The target is a phage integrase SAM-like domain-containing protein from Cytophagales. The site is a mostly helical surface with both hydrophobic and charged side chains, and the binder is a 63-residue, three-helix minibinder.

Target sequence: MSKASEIASRSFSEIIQAENSTRILHLIIHKLLGEGCAYDQTHQLILDWYQNYTGDASLRYVTHYIKKIQRRLKVFKKHRPILLSYLETNDFVNLEAYVYYLSTVGYSKKKIYDVFNDFFVFVEYHTGYSTEQADQIADNILDRLSGWSNNRLLPQEPDVQ

Starting binder: MSRNRKIRKVLRKAKREIFELVDSGDATAKALRRVFDKKDRELAELGVSAEEDKKYGKKYLLF

Modelled complex:
Amino acid sequence: MSKASEIASRSFSEIIQAENSTRILHLIIHKLLGEGCAYDQTHQLILDWYQNYTGDASLRYVTHYIKKIQRRLKVFKKHRPILLSYLETNDFVNLEAYVYYLSTVGYSKKKIYDVFNDFFVFVEYHTGYSTEQADQIADNILDRLSGWSNNRLLPQEPDVQ
Amino acid sequence: MSRNRKIRKVLRKAKREIFELVDSGDATAKALRRVFDKKDRELAELGVSAEEDKKYGKKYLLF
């Protein structure tokens, strides 16, 4: 069997590259759950999308990623009211202090990054907030946790990959 | 505008294009590839390597 024939017989997601398919899947699940779609509705919409547009009927990765992202968004949602309050008053001193607060209550640097990344995406998507507000979250928090700014937050832990 | 902001602007535009395709029911593999190809060209104009692009996508949940 030729290499081309083998590729044609595989699912579309395997042909595109697993990483690219995973990133698109994460983005779409994050969008739907973030907009308030219930778990079961999100699951069915993603399965329908996945079958119709990719040709891949595999359910295993869809369920895994929906649960993973649902758990992340539940954590973010607990902090969302206070983070928005700080953003709406331009209180970047307290936004930065909140990073250190989460560390003191036991969050890993990665978990803190995920909370603020979900915050960044929330602000970016909602029409009530400016692109500048989203960029300030990235500049003042995300880049300092990931090492893309030399002015690191939580410098004793490794940069978030 | 900083380099990080310029890159985020390109990624933000690609994310919005993907969301529009999803909302309209047109998020086909072909349409998504076009969004990725456009993003790649715009990043290349900023001097962003494919390896660096991959890192930005992972860090910002934009790709």

All structures and binding effects here are a model's predictions, and none has been measured. Mutations are always in the binder, and each mutant is compared with the reference, the best design so far.

The first mutant combines R5W and F63E. R5, in helix 1, forms salt bridges with the target's E132 and D139, while the terminal F63 rests on target R23 and hydrogen-bonds to it through the backbone. Predicted binding is greatly diminished. W5 contacts target D135 without the salt bridges, and E63 loses the backbone bond. Removing a positive charge from an acidic patch is a plausible cause, though either mutation could contribute.

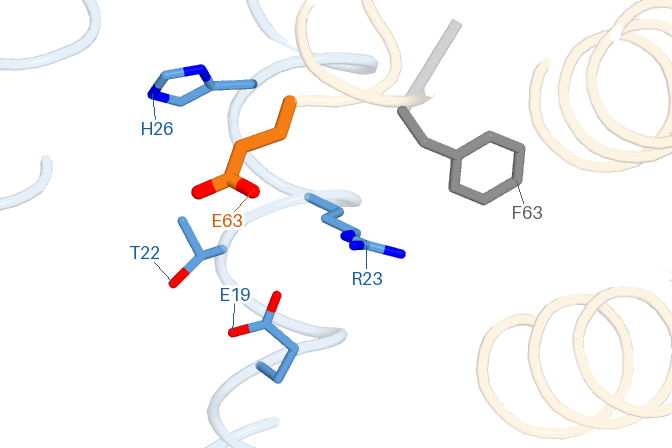
F63E near target E19, T22, R23 and H26, with the old side chain gray, the new one orange and target residues blue. Dashes in these pictures mark polar contacts in a single prediction; the description keeps to bonds found in a majority of the models.

R5E reverses that same charge, while L62F enlarges a tail residue that lies against the target's F120. Once both are introduced, the model expects a weaker binder. E5 sits near target D139, where repulsion is likely, and F62 contacts L27 instead of F120.

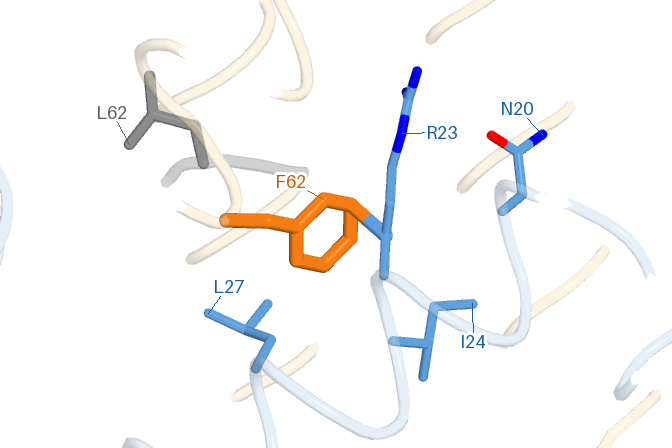
L62F with target N20, R23, I24 and L27.

D26E changes a loop residue with no lasting target contact, and K55P changes a helix 3 residue touching the target's W148. In this mutant, the computed interaction is about as strong as in the reference. The pose shifts, bringing P55 and binder D53 against target R23, while E26 stays uninvolved. The new contacts may offset those lost at W148.

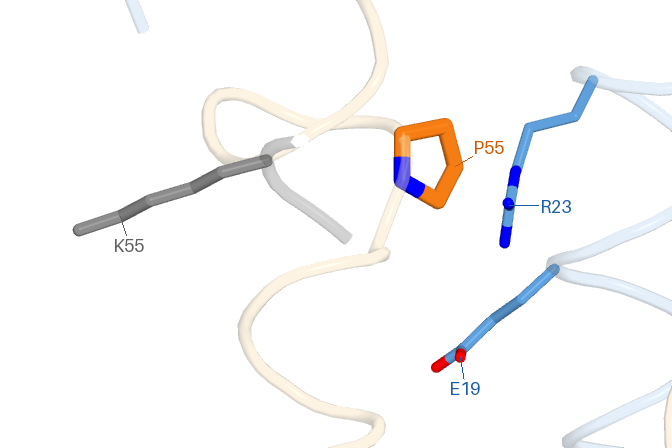
K55P with target E19 and R23.

L32R and Y56W replace side chains that sit against the target's I24 and W148, respectively. By the model's reckoning, this mutant binds more weakly than the reference. W56 keeps its partner, but R32 only grazes target A18 and I24, and binder F36 also loses I24. A charged group probably suits this hydrophobic spot poorly.

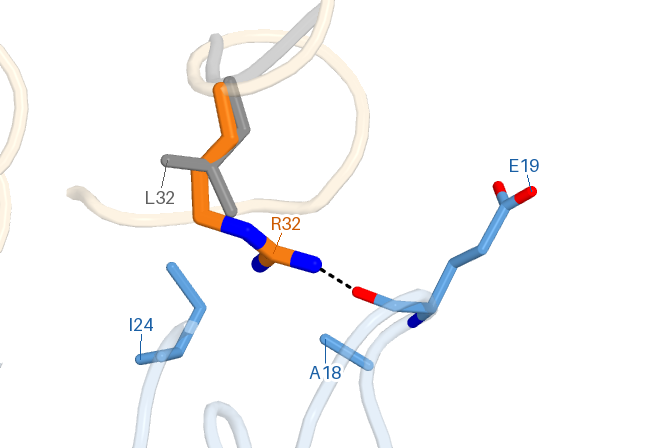
L32R with target A18, E19 and I24.

R8H comes paired with K55E. R8, in helix 1, lies against the target's F120 and A138 and forms salt bridges with D135, D139 and D143; K55 touches W148. The pair strongly disfavors predicted binding. H8 retains only A138, and E55 has no stable partner. Histidine, shorter and mostly neutral, is presumably unable to serve the aspartate cluster as arginine does.

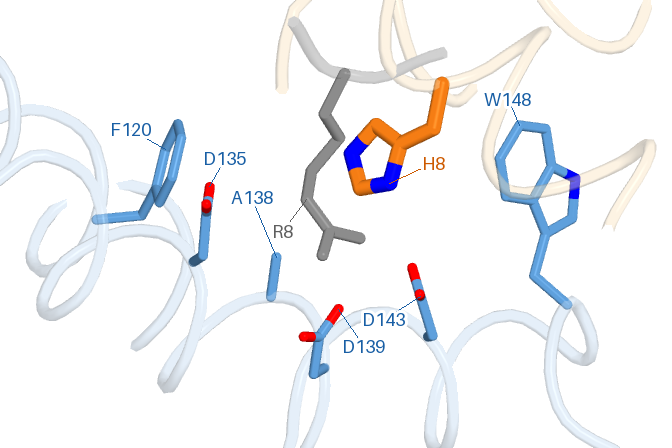
R8H with target F120, D135, A138, D139, D143 and W148.

With R5N and L62K, the residues at stake are again the arginine paired with target E132 and D139 and the leucine on F120. Modelled binding is diminished. In a shifted pose, N5 hydrogen-bonds to target D139 and K62 merely brushes H26. Losing both an ion pair and a hydrophobic contact may explain it.

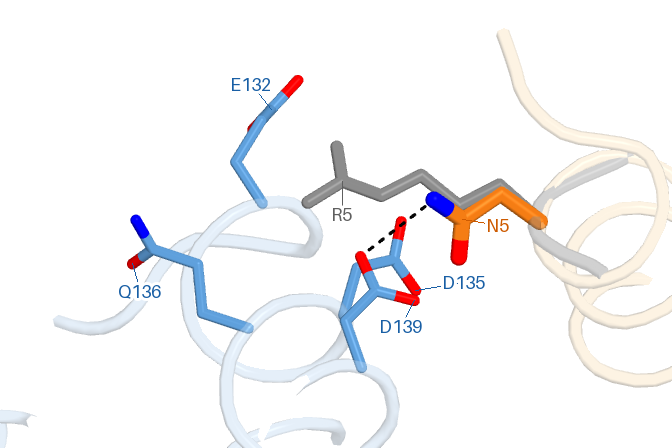
R5N with target E132, D135, Q136 and D139.

D53V and K58W both fall in helix 3, where D53 just reaches the target's R23 and K58 has no regular partner. With these in place, the binder is predicted to be neither tighter nor weaker. V53 makes no lasting contact, while W58 settles against target W148. An extra aromatic contact evidently does not guarantee a gain.

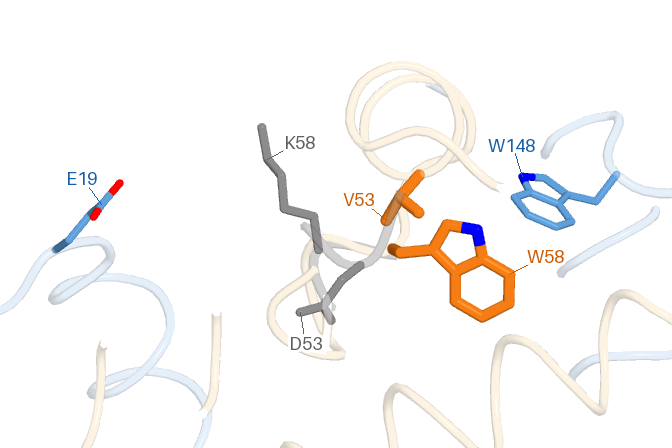
K58W and D53V with target E19 and W148.

F19W enlarges a helix 1 residue touching the target's L27, K31 and Y125, and F63L trims the terminal residue on R23. The predicted interaction is about as strong as the reference's. W19 trades target Y125 for I28, and L63 sits loosely by R23 and L27. Binder D23 loses a salt bridge while D53 gains one, so the changes may roughly cancel.

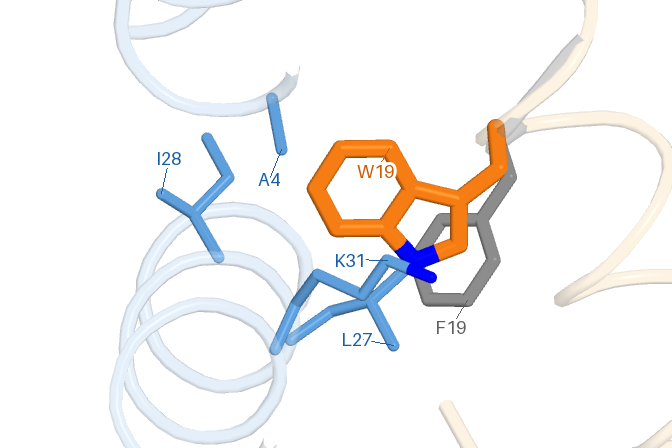
F19W with target A4, L27, I28 and K31.

R8Y replaces the arginine in the aspartate cluster, and K15N replaces a lysine that lies on target L27 and pairs with E124. The model rates this mutant a much weaker binder. It cannot place the binder reliably, so new contacts are unknown. Removing positive charges that face acidic residues is the likely problem.

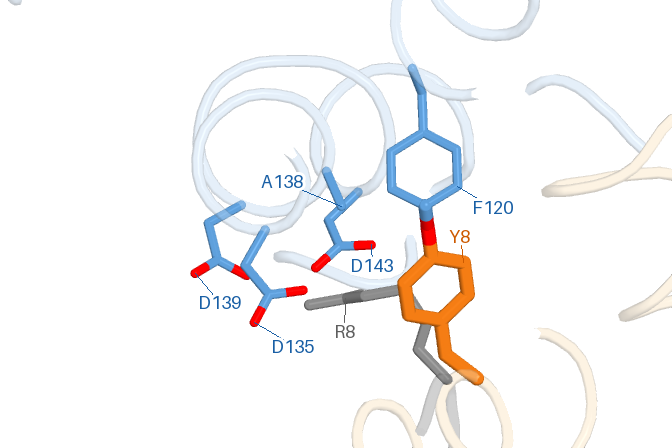
R8Y with target F120, D135, A138, D139 and D143.

R12H alters a helix 1 arginine salt-bridged to the target's E124 and D135, and L32M alters the leucine on I24. Together they disfavor binding in the prediction. H12 reaches the same acids through hydrogen bonds, and M32 contacts target I15 instead. Neutral hydrogen bonds may be a poor substitute for ion pairs here, though the methionine could share the cost.

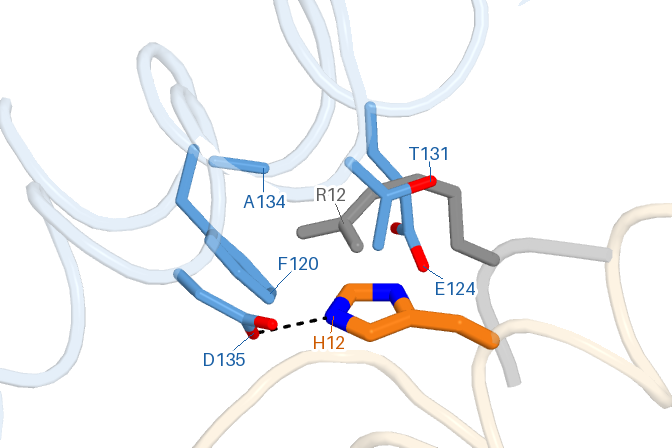
R12H with target F120, E124, T131, A134 and D135.

R8D puts an acid in place of the arginine facing the aspartates, while A29G changes a helix 2 residue with no consistent target contact. Predicted binding drops sharply, and no dependable pose emerges. Charge repulsion is the natural suspect, although glycine may also loosen the helix.

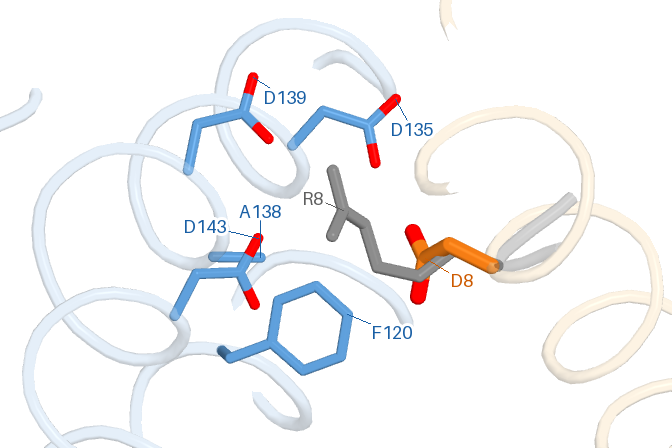
R8D, overlaid on the earlier design's pose, with target F120, D135, A138, D139 and D143.

R8N tries a neutral amide at that position, and K55S shortens the lysine touching target W148. Once they are introduced, the binder is expected to be far weaker, and its placement is uncertain. Since K55 was replaced in a mutant that held level, suspicion falls mainly on losing R8.

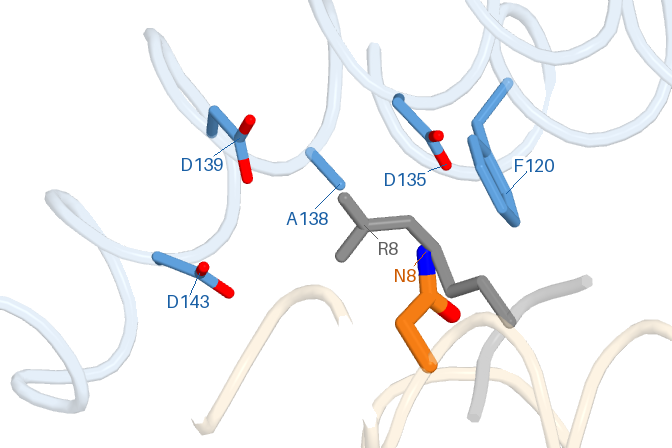
R8N with target F120, D135, A138, D139 and D143.

R8H and R12K change both arginines that share the target's D135. In this mutant, the computed interaction is much weaker than in the reference, with no trustworthy pose. Keeping a positive charge at position 12 does not rescue H8, and lysine's own effect cannot be separated out.

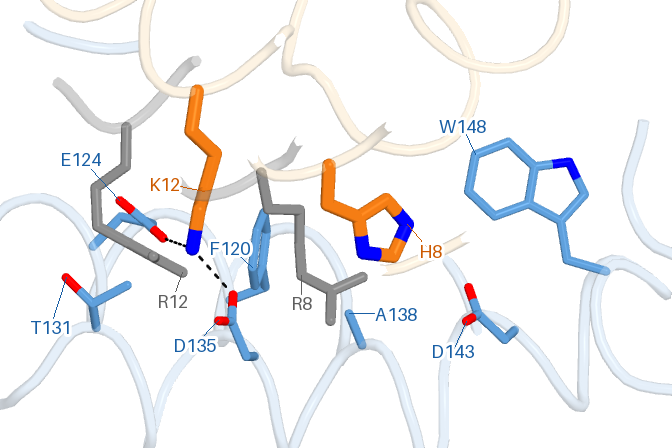
R12K and R8H with target F120, E124, T131, D135, A138, D143 and W148.

V22I adds a methylene to a helix 1 residue touching the target's I28, and T28S trims a binder loop residue with no persistent contact. By the model's reckoning, this is a stronger binder, and it becomes the reference with both mutations. I22 reaches target I7, A8 and I15 as well as I28, while S28 skims E14. Better filling of this hydrophobic patch is the likeliest reason, though V22I is not tested alone. The gain comes despite losing the salt bridge from binder D23 to target K31.

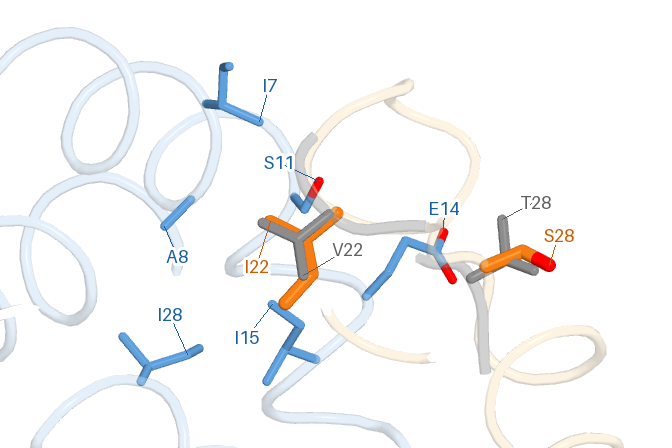
V22I and T28S with target I7, A8, S11, E14, I15 and I28.

On this background come A29I and K59S. A29 now makes a backbone hydrogen bond to the target's E14, and K59 stretches along Y113, S146, W148 and Q161, hydrogen-bonding to the backbone of V160 and Q161. The pair disfavors predicted binding. I29 loses the E14 bond, and S59 keeps only its backbone bonds to target Y113 and N117. Serine probably lacks the necessary reach, and isoleucine may crowd its site.

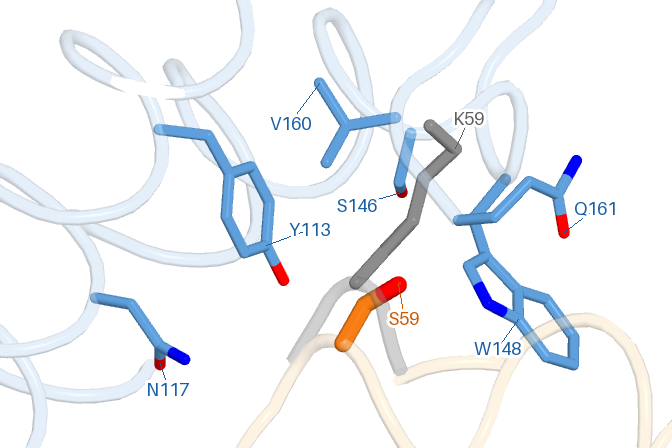
K59S with target Y113, N117, S146, W148, V160 and Q161.

Y56R replaces the tyrosine on the target's W148, and F63L replaces the phenylalanine now touching R23 and L27. Modelled binding is enhanced, so both are carried into a new reference. R56 stays on W148, possibly through a cation–pi interaction, and L63 touches L27 and makes a backbone bond to R23. Binder Y60 also gains target F120, and L61 gains H30 and Y125, suggesting a better-seated tail. Neither mutation can take sole credit, and F63L gave no net gain alongside F19W.

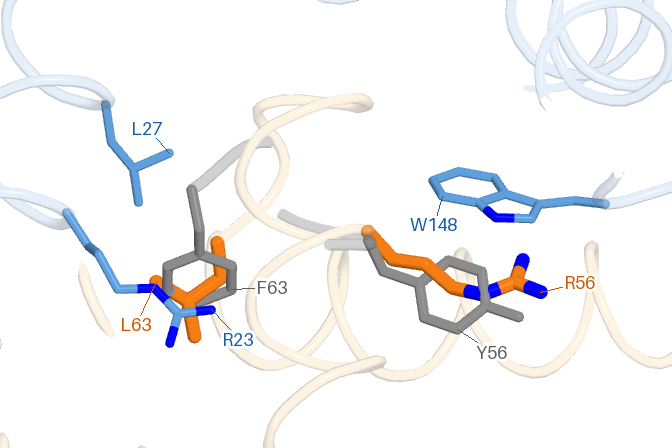
F63L and Y56R with target R23, L27 and W148.

Y60W enlarges a tyrosine that touches the target's F120 and W148 and hydrogen-bonds to D143, while L63Q makes the leucine on L27 polar. With these changes, the binder is predicted to be much weaker. The pose moves, leaving W60 only faintly touching target N117 and Q63 against H26. Tryptophan lacks the hydroxyl and may not fit, and glutamine is probably a poorer partner for L27.

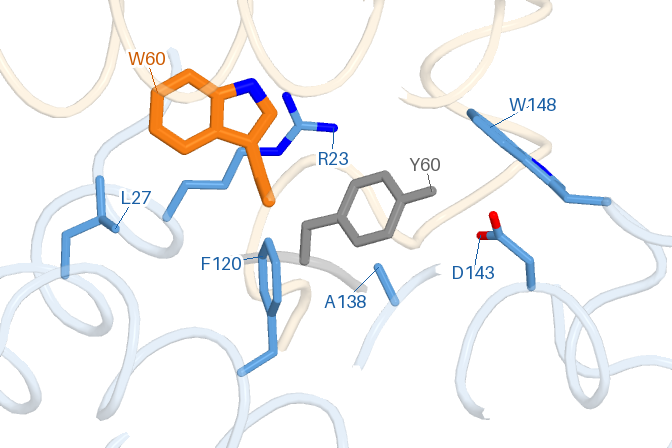
Y60W with target R23, L27, F120, A138, D143 and W148.

K15I replaces the lysine that pairs with the target's E124 and lies along L27 and Y125, and D23W replaces an aspartate in slight contact with I7. The predicted interaction is weaker than in the reference. I15 keeps only target L27, while W23 contacts A4, I7 and K31. The added packing apparently fails to make up for the lost salt bridge and other contacts.

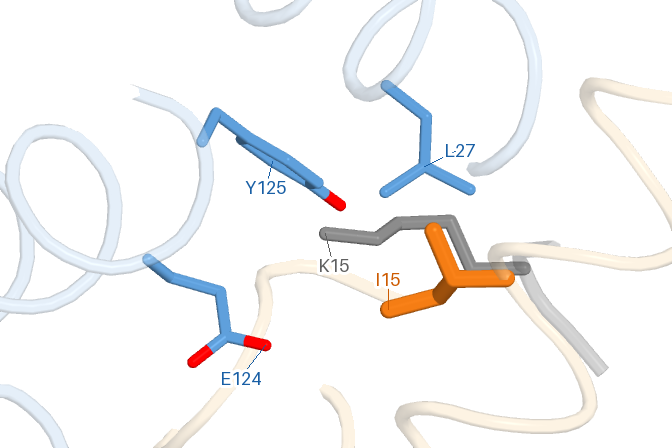
K15I with target L27, E124 and Y125.

The best design overall carries V22I, T28S, Y56R and F63L. It is predicted to bind far better than the start, with a confidently modelled interface.

Final binder: MSRNRKIRKVLRKAKREIFELIDSGDASAKALRRVFDKKDRELAELGVSAEEDKKRGKKYLLL

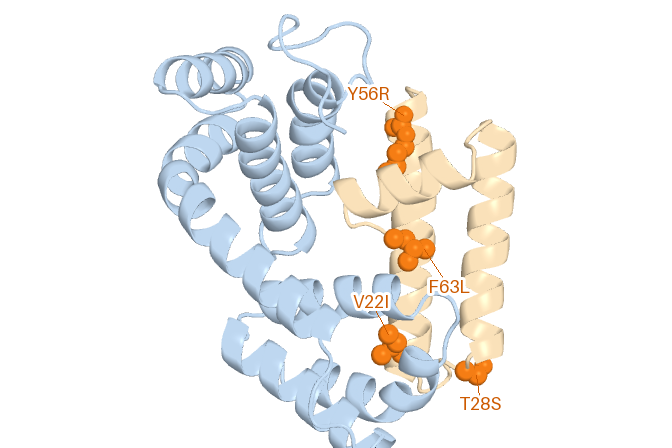
The final complex, with the target pale blue, the binder pale orange and the changed side chains as orange spheres.

For this target, the predictions favor long, positively charged side chains along helix 1. Binder R5, R8, R12 and K15 face the target's E124, E132, D135, D139 and D143. Mutations always come in pairs, so single effects are inferred, but R8 has the strongest case: every mutant lacking it fares far worse. Avoid acidic or neutral replacements along this face.

The predictions also favor hydrophobic side chains against the target's I7, I15, I24, L27 and I28: isoleucine at binder position 22, an aromatic at 19 and leucine at 32. Near target F120 and W148, they favor R56, a long K59 and Y60 with its hydroxyl, followed by a leucine tail at 61 to 63. Avoid charged or polar residues at 32, 62 and 63, and do not count on extra bulk, since no tryptophan mutant improves predicted binding. Positions 26, 53 and 58 look more forgiving.